# Side-chain choices in a minibinder for a nucleotidyltransferase family protein

The target is a nucleotidyltransferase family protein.

Target sequence: MDTEKKLAALVKIAEILNQNGITWAVGASSLLYIKGITHDFHDIDIMISENDVEKVKALLSDYETLQQRIPNAQYKSKAFLEYMIEGIEFDIIAGFTIVAEDVEHYFPLKKENIKEITFIDNMPIPLQSVEEWKTYYSLMGKIEKAQMIELHLKD

Starting binder sequence: RPFADKIIAPVMQYLRNIYGDYKGVDLLGYDMEVSPDGKIIVLMLDVYLMDKDGKESVLELEVTIREN

The predicted pose of the binder on its target:
Amino acid sequence: MDTEKKLAALVKIAEILNQNGITWAVGASSLLYIKGITHDFHDIDIMISENDVEKVKALLSDYETLQQRIPNAQYKSKAFLEYMIEGIEFDIIAGFTIVAEDVEHYFPLKKENIKEITFIDNMPIPLQSVEEWKTYYSLMGKIEKAQMIELHLKD
Amino acid sequence: RPFADKIIAPVMQYLRNIYGDYKGVDLLGYDMEVSPDGKIIVLMLDVYLMDKDGKESVLELEVTIREN
């Protein structure tokens, strides 16, 4: 699946979420791609507010949900929703929680924390910060990703 | 003004949707920067917010437009 189709799927979902006042932001590998830190991504990772989980489920009810085993990280987050949309896997997470050294680190998305928007095909796409993802990748033990972000921040 | 207005209007509609429970969501002003190669435009918006309780704040929002 080429990048253009992935971004088109993102724009389609962004229209739905924006029109319905959902507190959301793009994170993880798709954030790094949008910010020019990486050159590809596979899945689209979206954070939502915990207050919007049931509304998002209703808004996306016509899309195929993925039946899957819940990873350990999923059990710690408040919600983890997976959809197949236009052939693209979307991971939608509320109450993002990382377990590191037996400590739960809880990072809920709050609308006041969304300080960056990018435009793709005339659609506002809210973004998480790369600084918070450096912290998240470090806690997750993904040191290479954290280092890539650190280098980007020094530029 | 005309280019920035085409970007600011949908951003403000997005913010009014996200902050739909607030008493006030208003643009105070913006600055615009263009990268040296002209391929990236950044708008720095100052957005006035008043929550349900009348507590006021300012959201500093960065909006990035990249040439495709």

All structures and binding effects described here are inferred by computation, not observed by experiment.

## Helix 1 and the following loop

The starting binder serves as the template, the design against which a mutant is compared. The first mutation, p.Tyr19Glu, replaces a helix 1 tyrosine that lies against target Lys111 and hydrogen-bonds to its backbone. The predicted consequence for complex formation is a large loss. The mutant cannot be placed reliably on the target, so its contacts are unknown. Glutamate probably cannot reproduce either the ring's packing or the hydroxyl's ability to donate a hydrogen bond.

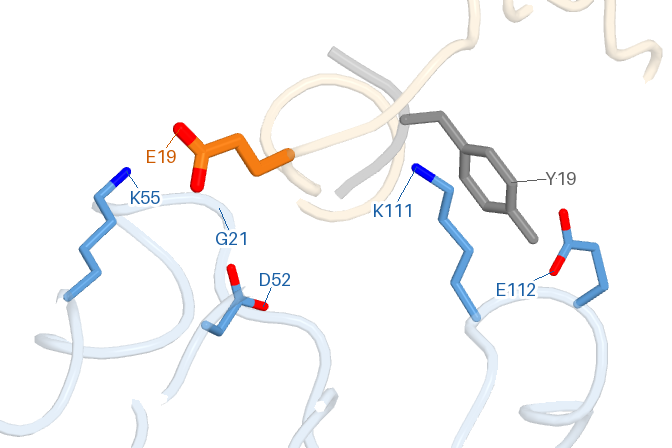
The p.Tyr19Glu mutant is overlaid on the template's pose, with the old side chain gray, the new one orange and target Gly21, Asp52, Lys55, Lys111 and Glu112 blue. In every panel, a dashed line is a polar contact in that particular model; the description keeps to bonds found in a majority of the models.

In the binder's adjoining loop, p.Asp21Tyr changes an aspartate that forms a salt bridge with target Lys111. Predicted binding goes down. The tyrosine finds no lasting partner, and binder Ile18 loses its packing against target Ile22 and Lys111. The charge pair may therefore help seat the end of the helix.

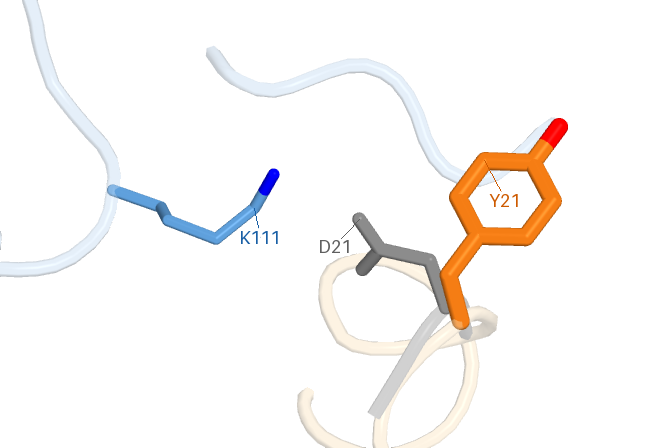
The p.Asp21Tyr site is shown with target Lys111.

The next mutant combines p.Tyr14Ser in helix 1 with p.Leu59Glu in strand 3. The tyrosine rests on target Asn18, Ile117 and Pro126, while the leucine only grazes target Glu112, Ile114 and Lys115. Together the mutations make modelled binding much weaker. The pose shifts, with the serine meeting target Phe119 and Pro124 and the new glutamate forming a salt bridge to target Lys115. Binder Glu62 and Asn68 gain contacts, but binder Ile7 and Pro10 leave target Phe119, and binder Asn17 loses its hydrogen bond to target Asn18. Removing the ring plausibly unseats the helix, although neither mutation is tested alone.

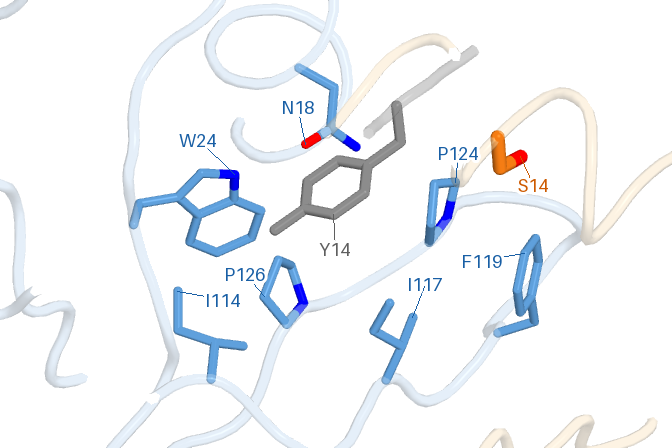
The p.Tyr14Ser site is shown among target residues including Asn18, Ile117, Phe119, Pro124 and Pro126.

## The surface around target Ile117 and Phe119

Still on the starting template, p.Ile65Ala shortens a strand 3 side chain that touches target Phe119. The mutant's predicted interaction gains strength over the template. Alanine still reaches the ring, and binder Val63 now also contacts target Ile117. The smaller residue may let the paired binder and target strands settle together more closely. This mutant becomes the template.

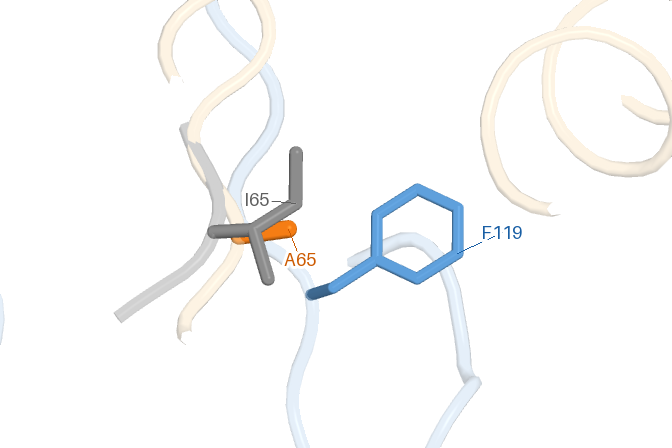
The p.Ile65Ala site is shown with target Phe119.

In helix 1, p.Val11Thr alters another residue that leans on target Phe119, exchanging a methyl group for a hydroxyl. The computed result for complex formation is a gain. Threonine lies against target Ile117 instead. No new hydrogen bond to the target appears, so the benefit probably comes from adjusted packing. The mutation joins p.Ile65Ala in the template.

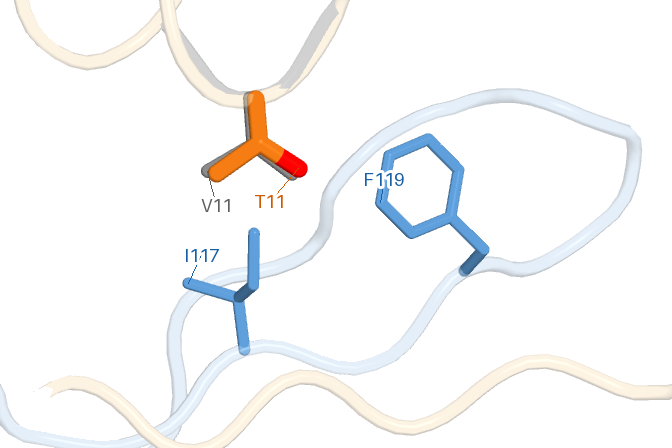
The p.Val11Thr site is shown with target Ile117 and Phe119.

## Strand 3 beside target Lys115 and Glu116

The mutation p.Glu60Arg reverses the charge of a strand 3 residue that only brushes target Lys115. Predicted binding stays put, and the template is retained. Arginine makes the same marginal contact, suggesting that this position is too loosely associated with the lysine for charge to matter.

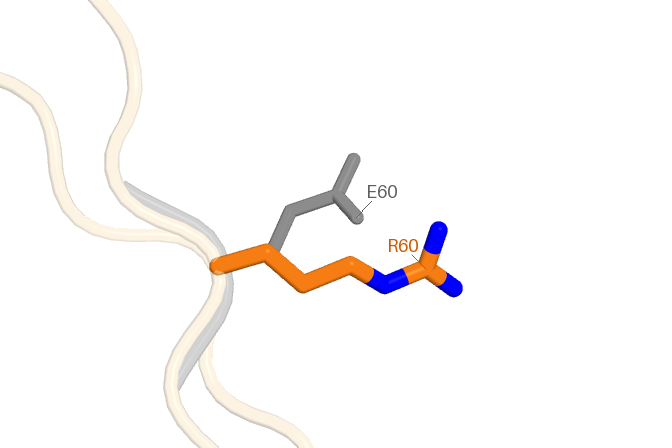
The p.Glu60Arg site is shown, with no target residue near enough to draw.

At the same position, p.Glu60Pro puts proline in place of the glutamate that skims target Lys115. This makes modelled binding no different. The faint contact remains, and binder Tyr19 gains one with target Glu112. Proline often disrupts strands, but this site may tolerate it because it lies outside the backbone pairing with the target.

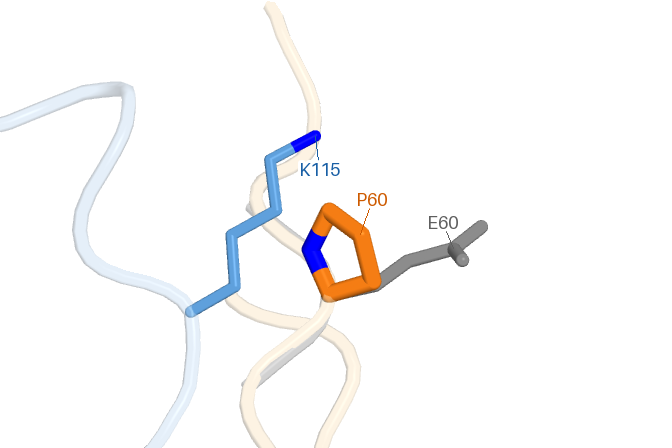
The p.Glu60Pro site is shown with target Lys115.

Further along the strand, p.Glu62Lys replaces a residue whose backbone hydrogen-bonds to those of target Lys115 and Ile117, and which lies against the like-charged target Glu116. The mutant's computed interaction keeps about the strength of the template, and the mutation is set aside. Lysine preserves the hydrogen bonds and packing but approaches target Lys35, so it may simply exchange one repulsion for another.

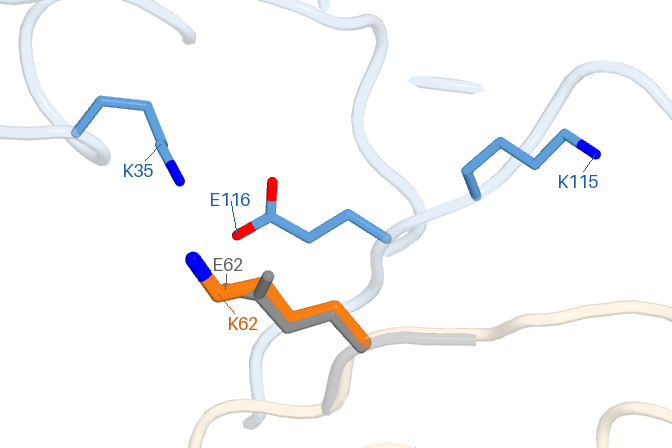
The p.Glu62Lys site is shown with target Lys35, Lys115 and Glu116.

With p.Glu60His, an imidazole ring replaces the carboxylate at the fringe of target Lys115. The expected effect on complex formation is negligible. Histidine hardly reaches the lysine either, which probably explains the indifference. Binder Tyr19 again picks up target Glu112 without evident benefit.

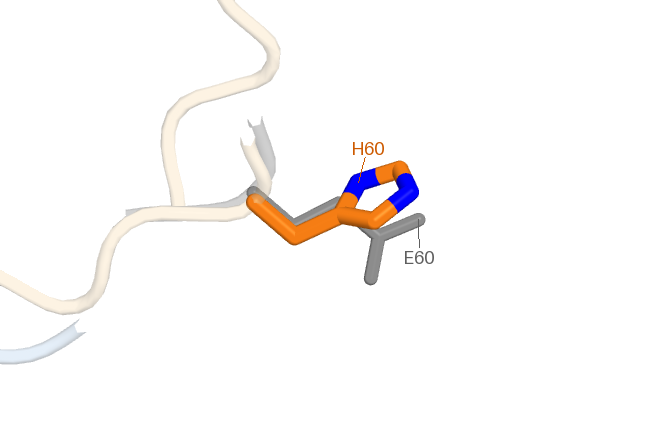
The p.Glu60His site is shown, with no target residue within drawing range.

The mutation p.Glu62Ala removes the negative charge beside target Glu116, at the position that pairs with target Lys115 and Ile117. Modelled binding holds steady. Alanine keeps the backbone hydrogen bonds and still touches target Glu116. Since removing the charge brings no gain, the original repulsion seems to cost little.

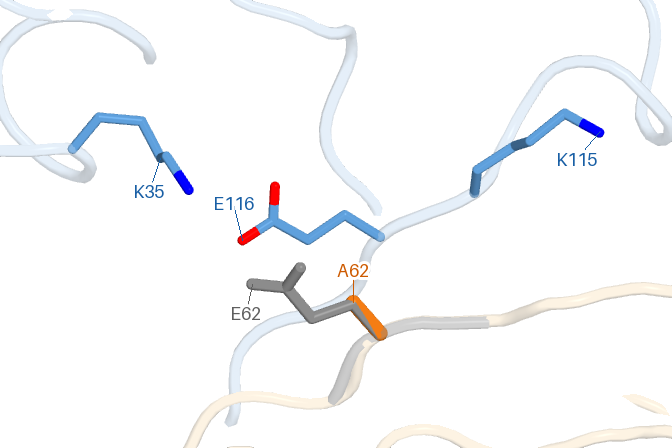
The p.Glu62Ala site is shown with target Lys35, Lys115 and Glu116.

Next, p.Glu62His exchanges the same glutamate, with its backbone pairing and its contact to target Glu116, for a polar ring. This leaves predicted binding essentially unchanged. Histidine gives up the packing against target Glu116 but retains the hydrogen bonds, so the main chain appears to do the work here.

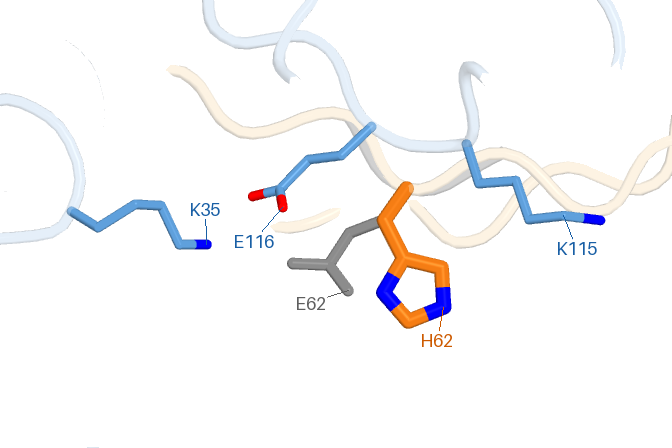
The p.Glu62His site is shown with target Lys35, Lys115 and Glu116.

A double mutant pairs p.Leu59Pro with p.Glu62Phe. In the template, the leucine lightly touches target Glu112 and Ile114, and the glutamate pairs with the target backbone on either side of Glu116. The predicted interaction loses strength against the template. Proline makes no persistent target contact, whereas phenylalanine keeps the pairing and packing, and binder Thr64 adds a hydrogen bond to target Thr118. Given the tolerance of position 62, distortion of the strand by proline is a reasonable guess, but the two effects are not separated.

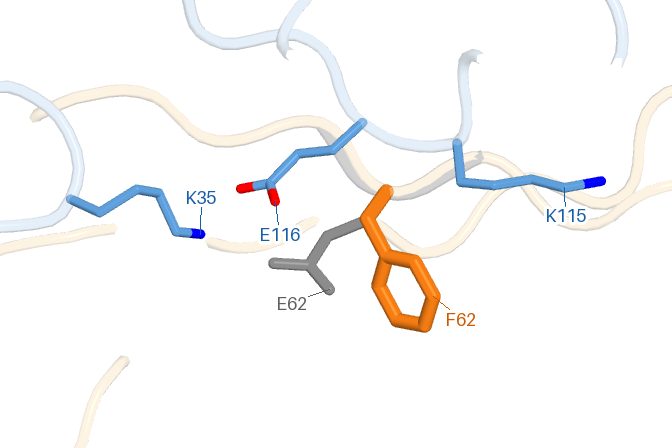
The p.Glu62Phe site is shown with target Lys35, Lys115 and Glu116.

## Helix 1 and strand 3 together

Another double mutant carries p.Tyr14Glu and p.Glu60Asn. In the current template the tyrosine covers target Asn18, Pro124 and Pro126, and binder Glu60 grazes target Lys115. For complex formation, the computed consequence is a large loss. The new glutamate reaches target Asn18 and Pro124 but not Pro126, while the asparagine remains peripheral. Binder Ile18 also loses its contact with target Gly21 and its backbone hydrogen bond to target Lys111. Other mutations at position 60 are neutral, so the missing aromatic ring is the likelier cause, though it is not isolated.

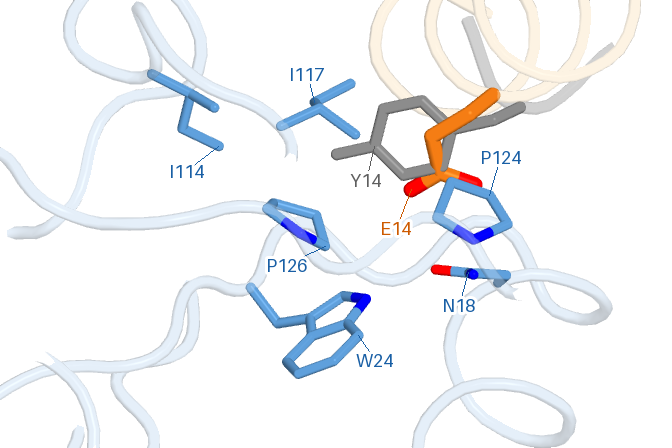
The p.Tyr14Glu site is shown among target residues including Asn18, Ile117, Pro124 and Pro126.

The combination of p.Pro10Leu and p.Glu62Lys changes a helix 1 proline that rests on target Phe119 and the strand glutamate beside target Glu116. Predicted binding goes up. Leucine keeps the contact with the ring, and binder Lys6 gains a hydrogen bond to target Asn122. Binder Lys62 maintains the backbone pairing and again lies near target Lys35. Because p.Glu62Lys alone is neutral on this template, the gain probably depends on leucine, which suits a helix better than proline does. Both mutations enter the template.

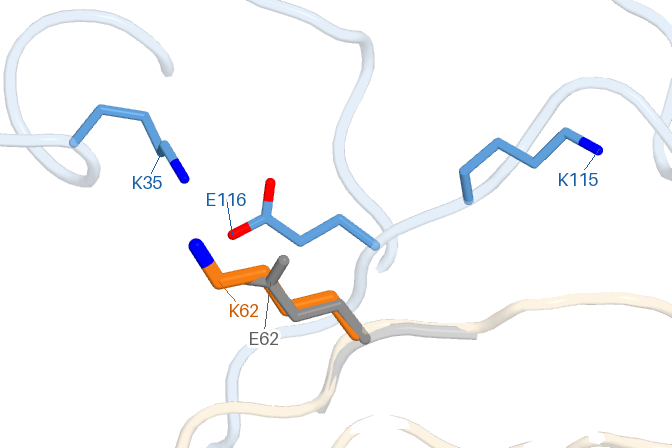
The p.Glu62Lys site of the double mutant is shown with target Lys35, Lys115 and Glu116.

## Around target Ile114 and the interface rim

On this new template, p.Glu60Asp shortens the acidic side chain that brushes target Lys115. This makes computed binding no different. Aspartate has the same glancing contact, consistent with a position that contributes little to the interface.

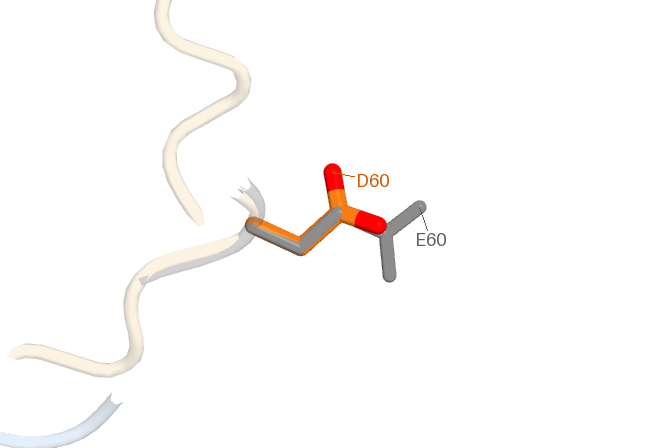
The p.Glu60Asp site is shown, with no target residue close enough to include.

The mutation p.Leu61Trp enlarges a strand 3 side chain that nestles against target Lys115, Glu116 and Ile117. The mutant's modelled interaction is weaker than the template's. Tryptophan keeps these contacts and adds target Ile114, while binder Tyr14 and Leu59 gain packing with target Ile117 and Lys115, respectively. However, binder Ile18 leaves target Gly21, and binder Tyr22 loses its hydrogen bond to target Glu112. The bulky ring may win local contacts at the price of displacing the helix end and its loop.

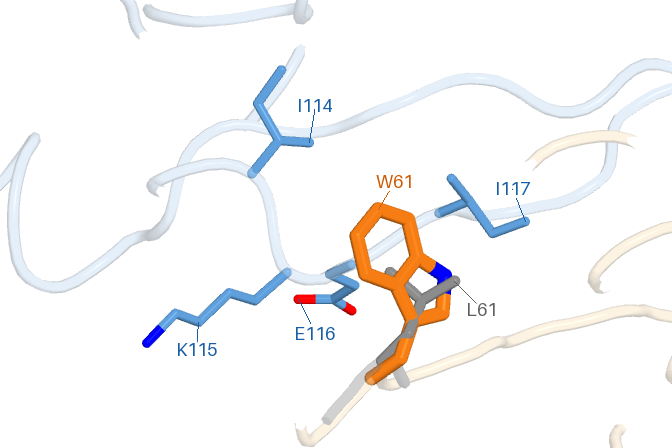
The p.Leu61Trp site is shown with target Ile114, Lys115, Glu116 and Ile117.

With p.Glu60Gln, the glutamate at the edge of target Lys115 becomes a neutral amide of similar size. The predicted consequence for complex formation is no appreciable difference. Glutamine touches the lysine just as lightly, further suggesting that charge is unimportant here.

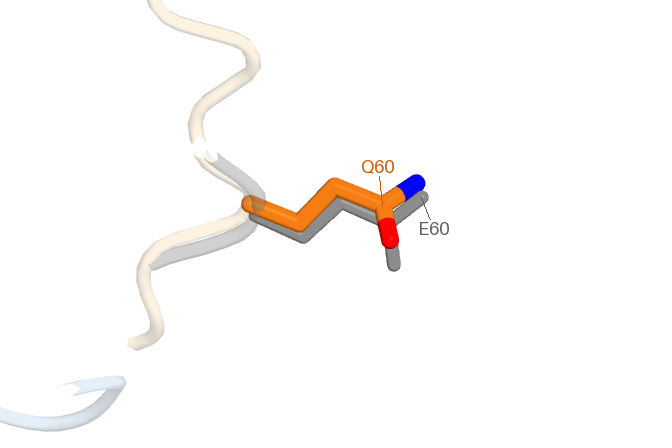
The p.Glu60Gln site is shown, with no target residue near enough to appear.

The mutation p.Leu61Ser puts a small polar residue in place of the leucine lying along target Lys115, Glu116 and Ile117. Expected binding stays about level, and the template keeps its leucine. Serine scarcely reaches target Lys115 and Ile117, and binder Thr11 loses its contact with the latter. In exchange, binder Tyr14 meets target Ile117, and binder Tyr19 hydrogen-bonds to the backbone of target Glu112. These adjustments may offset the lost packing, so the site seems to tolerate less bulk more readily than more.

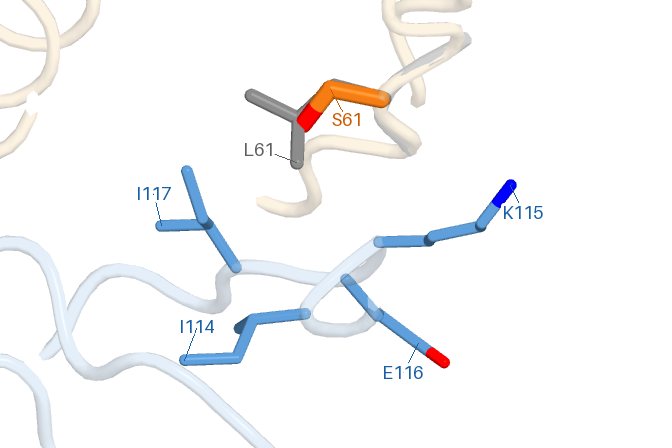
The p.Leu61Ser site is shown with target Ile114, Lys115, Glu116 and Ile117.

The pair p.Lys6Leu and p.Leu59Met replaces the helix 1 lysine that hydrogen-bonds to target Asn122 and the strand leucine that skirts target Glu112, Ile114 and Lys115. The mutations make predicted binding no different and are not carried forward. Binder Leu6 only grazes target Asn122, as binder Met59 does target Ile114, while binder Leu10 gains a contact with target Asn122. Either the lost hydrogen bond is worth little or the other changes compensate for it.

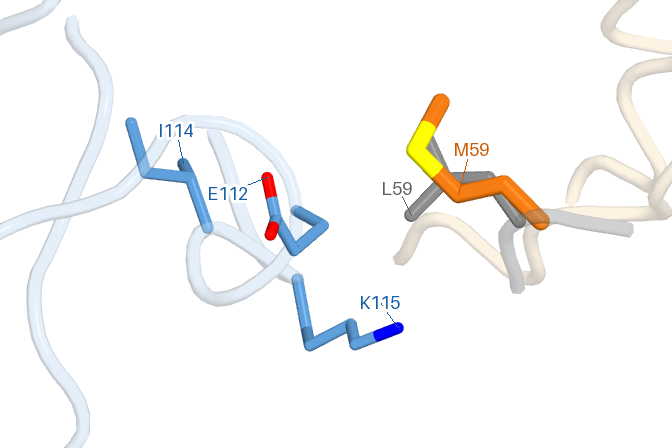
The p.Leu59Met site is shown with target Glu112, Ile114 and Lys115.

## The whole interface

The best design of the series carries p.Pro10Leu, p.Val11Thr, p.Glu62Lys and p.Ile65Ala. It is predicted to bind far better than the starting binder, and its interface is modelled with confidence.

Final binder sequence: RPFADKIIALTMQYLRNIYGDYKGVDLLGYDMEVSPDGKIIVLMLDVYLMDKDGKESVLELKVTAREN

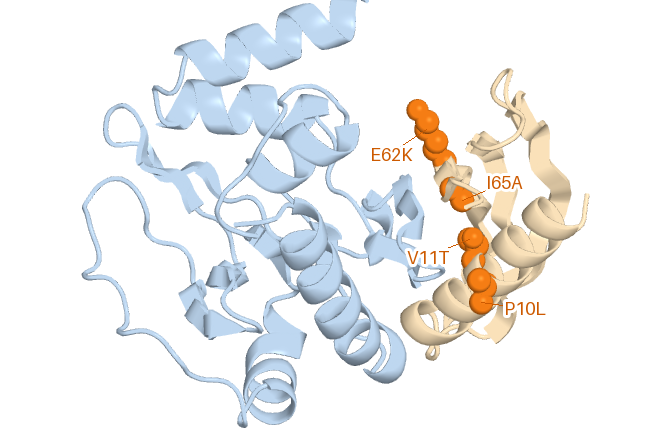
The final complex is shown with the target pale blue, the binder pale orange and the side chains that differ from the start as orange spheres.

The predictions favor a binder that pairs a strand with the target and lays a helix alongside it. Binder positions 62 and 64 supply backbone hydrogen bonds to target Lys115, Ile117 and Phe119. Around target Ile117 and Phe119, the favored binder side chains are small to medium and largely nonpolar: Ile7, Leu10, Thr11, Val63 and Ala65. Further along the helix, the models favor aromatic Tyr14 against target Asn18, Pro124 and Pro126, with binder Asn17 hydrogen-bonding to the target backbone. Target Lys111 is best served by the binder's nonpolar Ile18, hydrogen-bonding Tyr19 and acidic Asp21, while binder Tyr22 engages target Glu112.

Binder position 60 accepts every single mutation tried, position 62 accepts lysine, alanine or histidine, and position 61 accepts serine as well as leucine. The predictions argue against glutamate at 19, giving up the salt bridge at 21 and a side chain as bulky as tryptophan at 61. On the less direct evidence of double mutants, they also discourage removing the ring at 14 and combining proline at 59 with phenylalanine at 62. In these models, extra contacts along the strand do not make up for loosening the helix and its loop.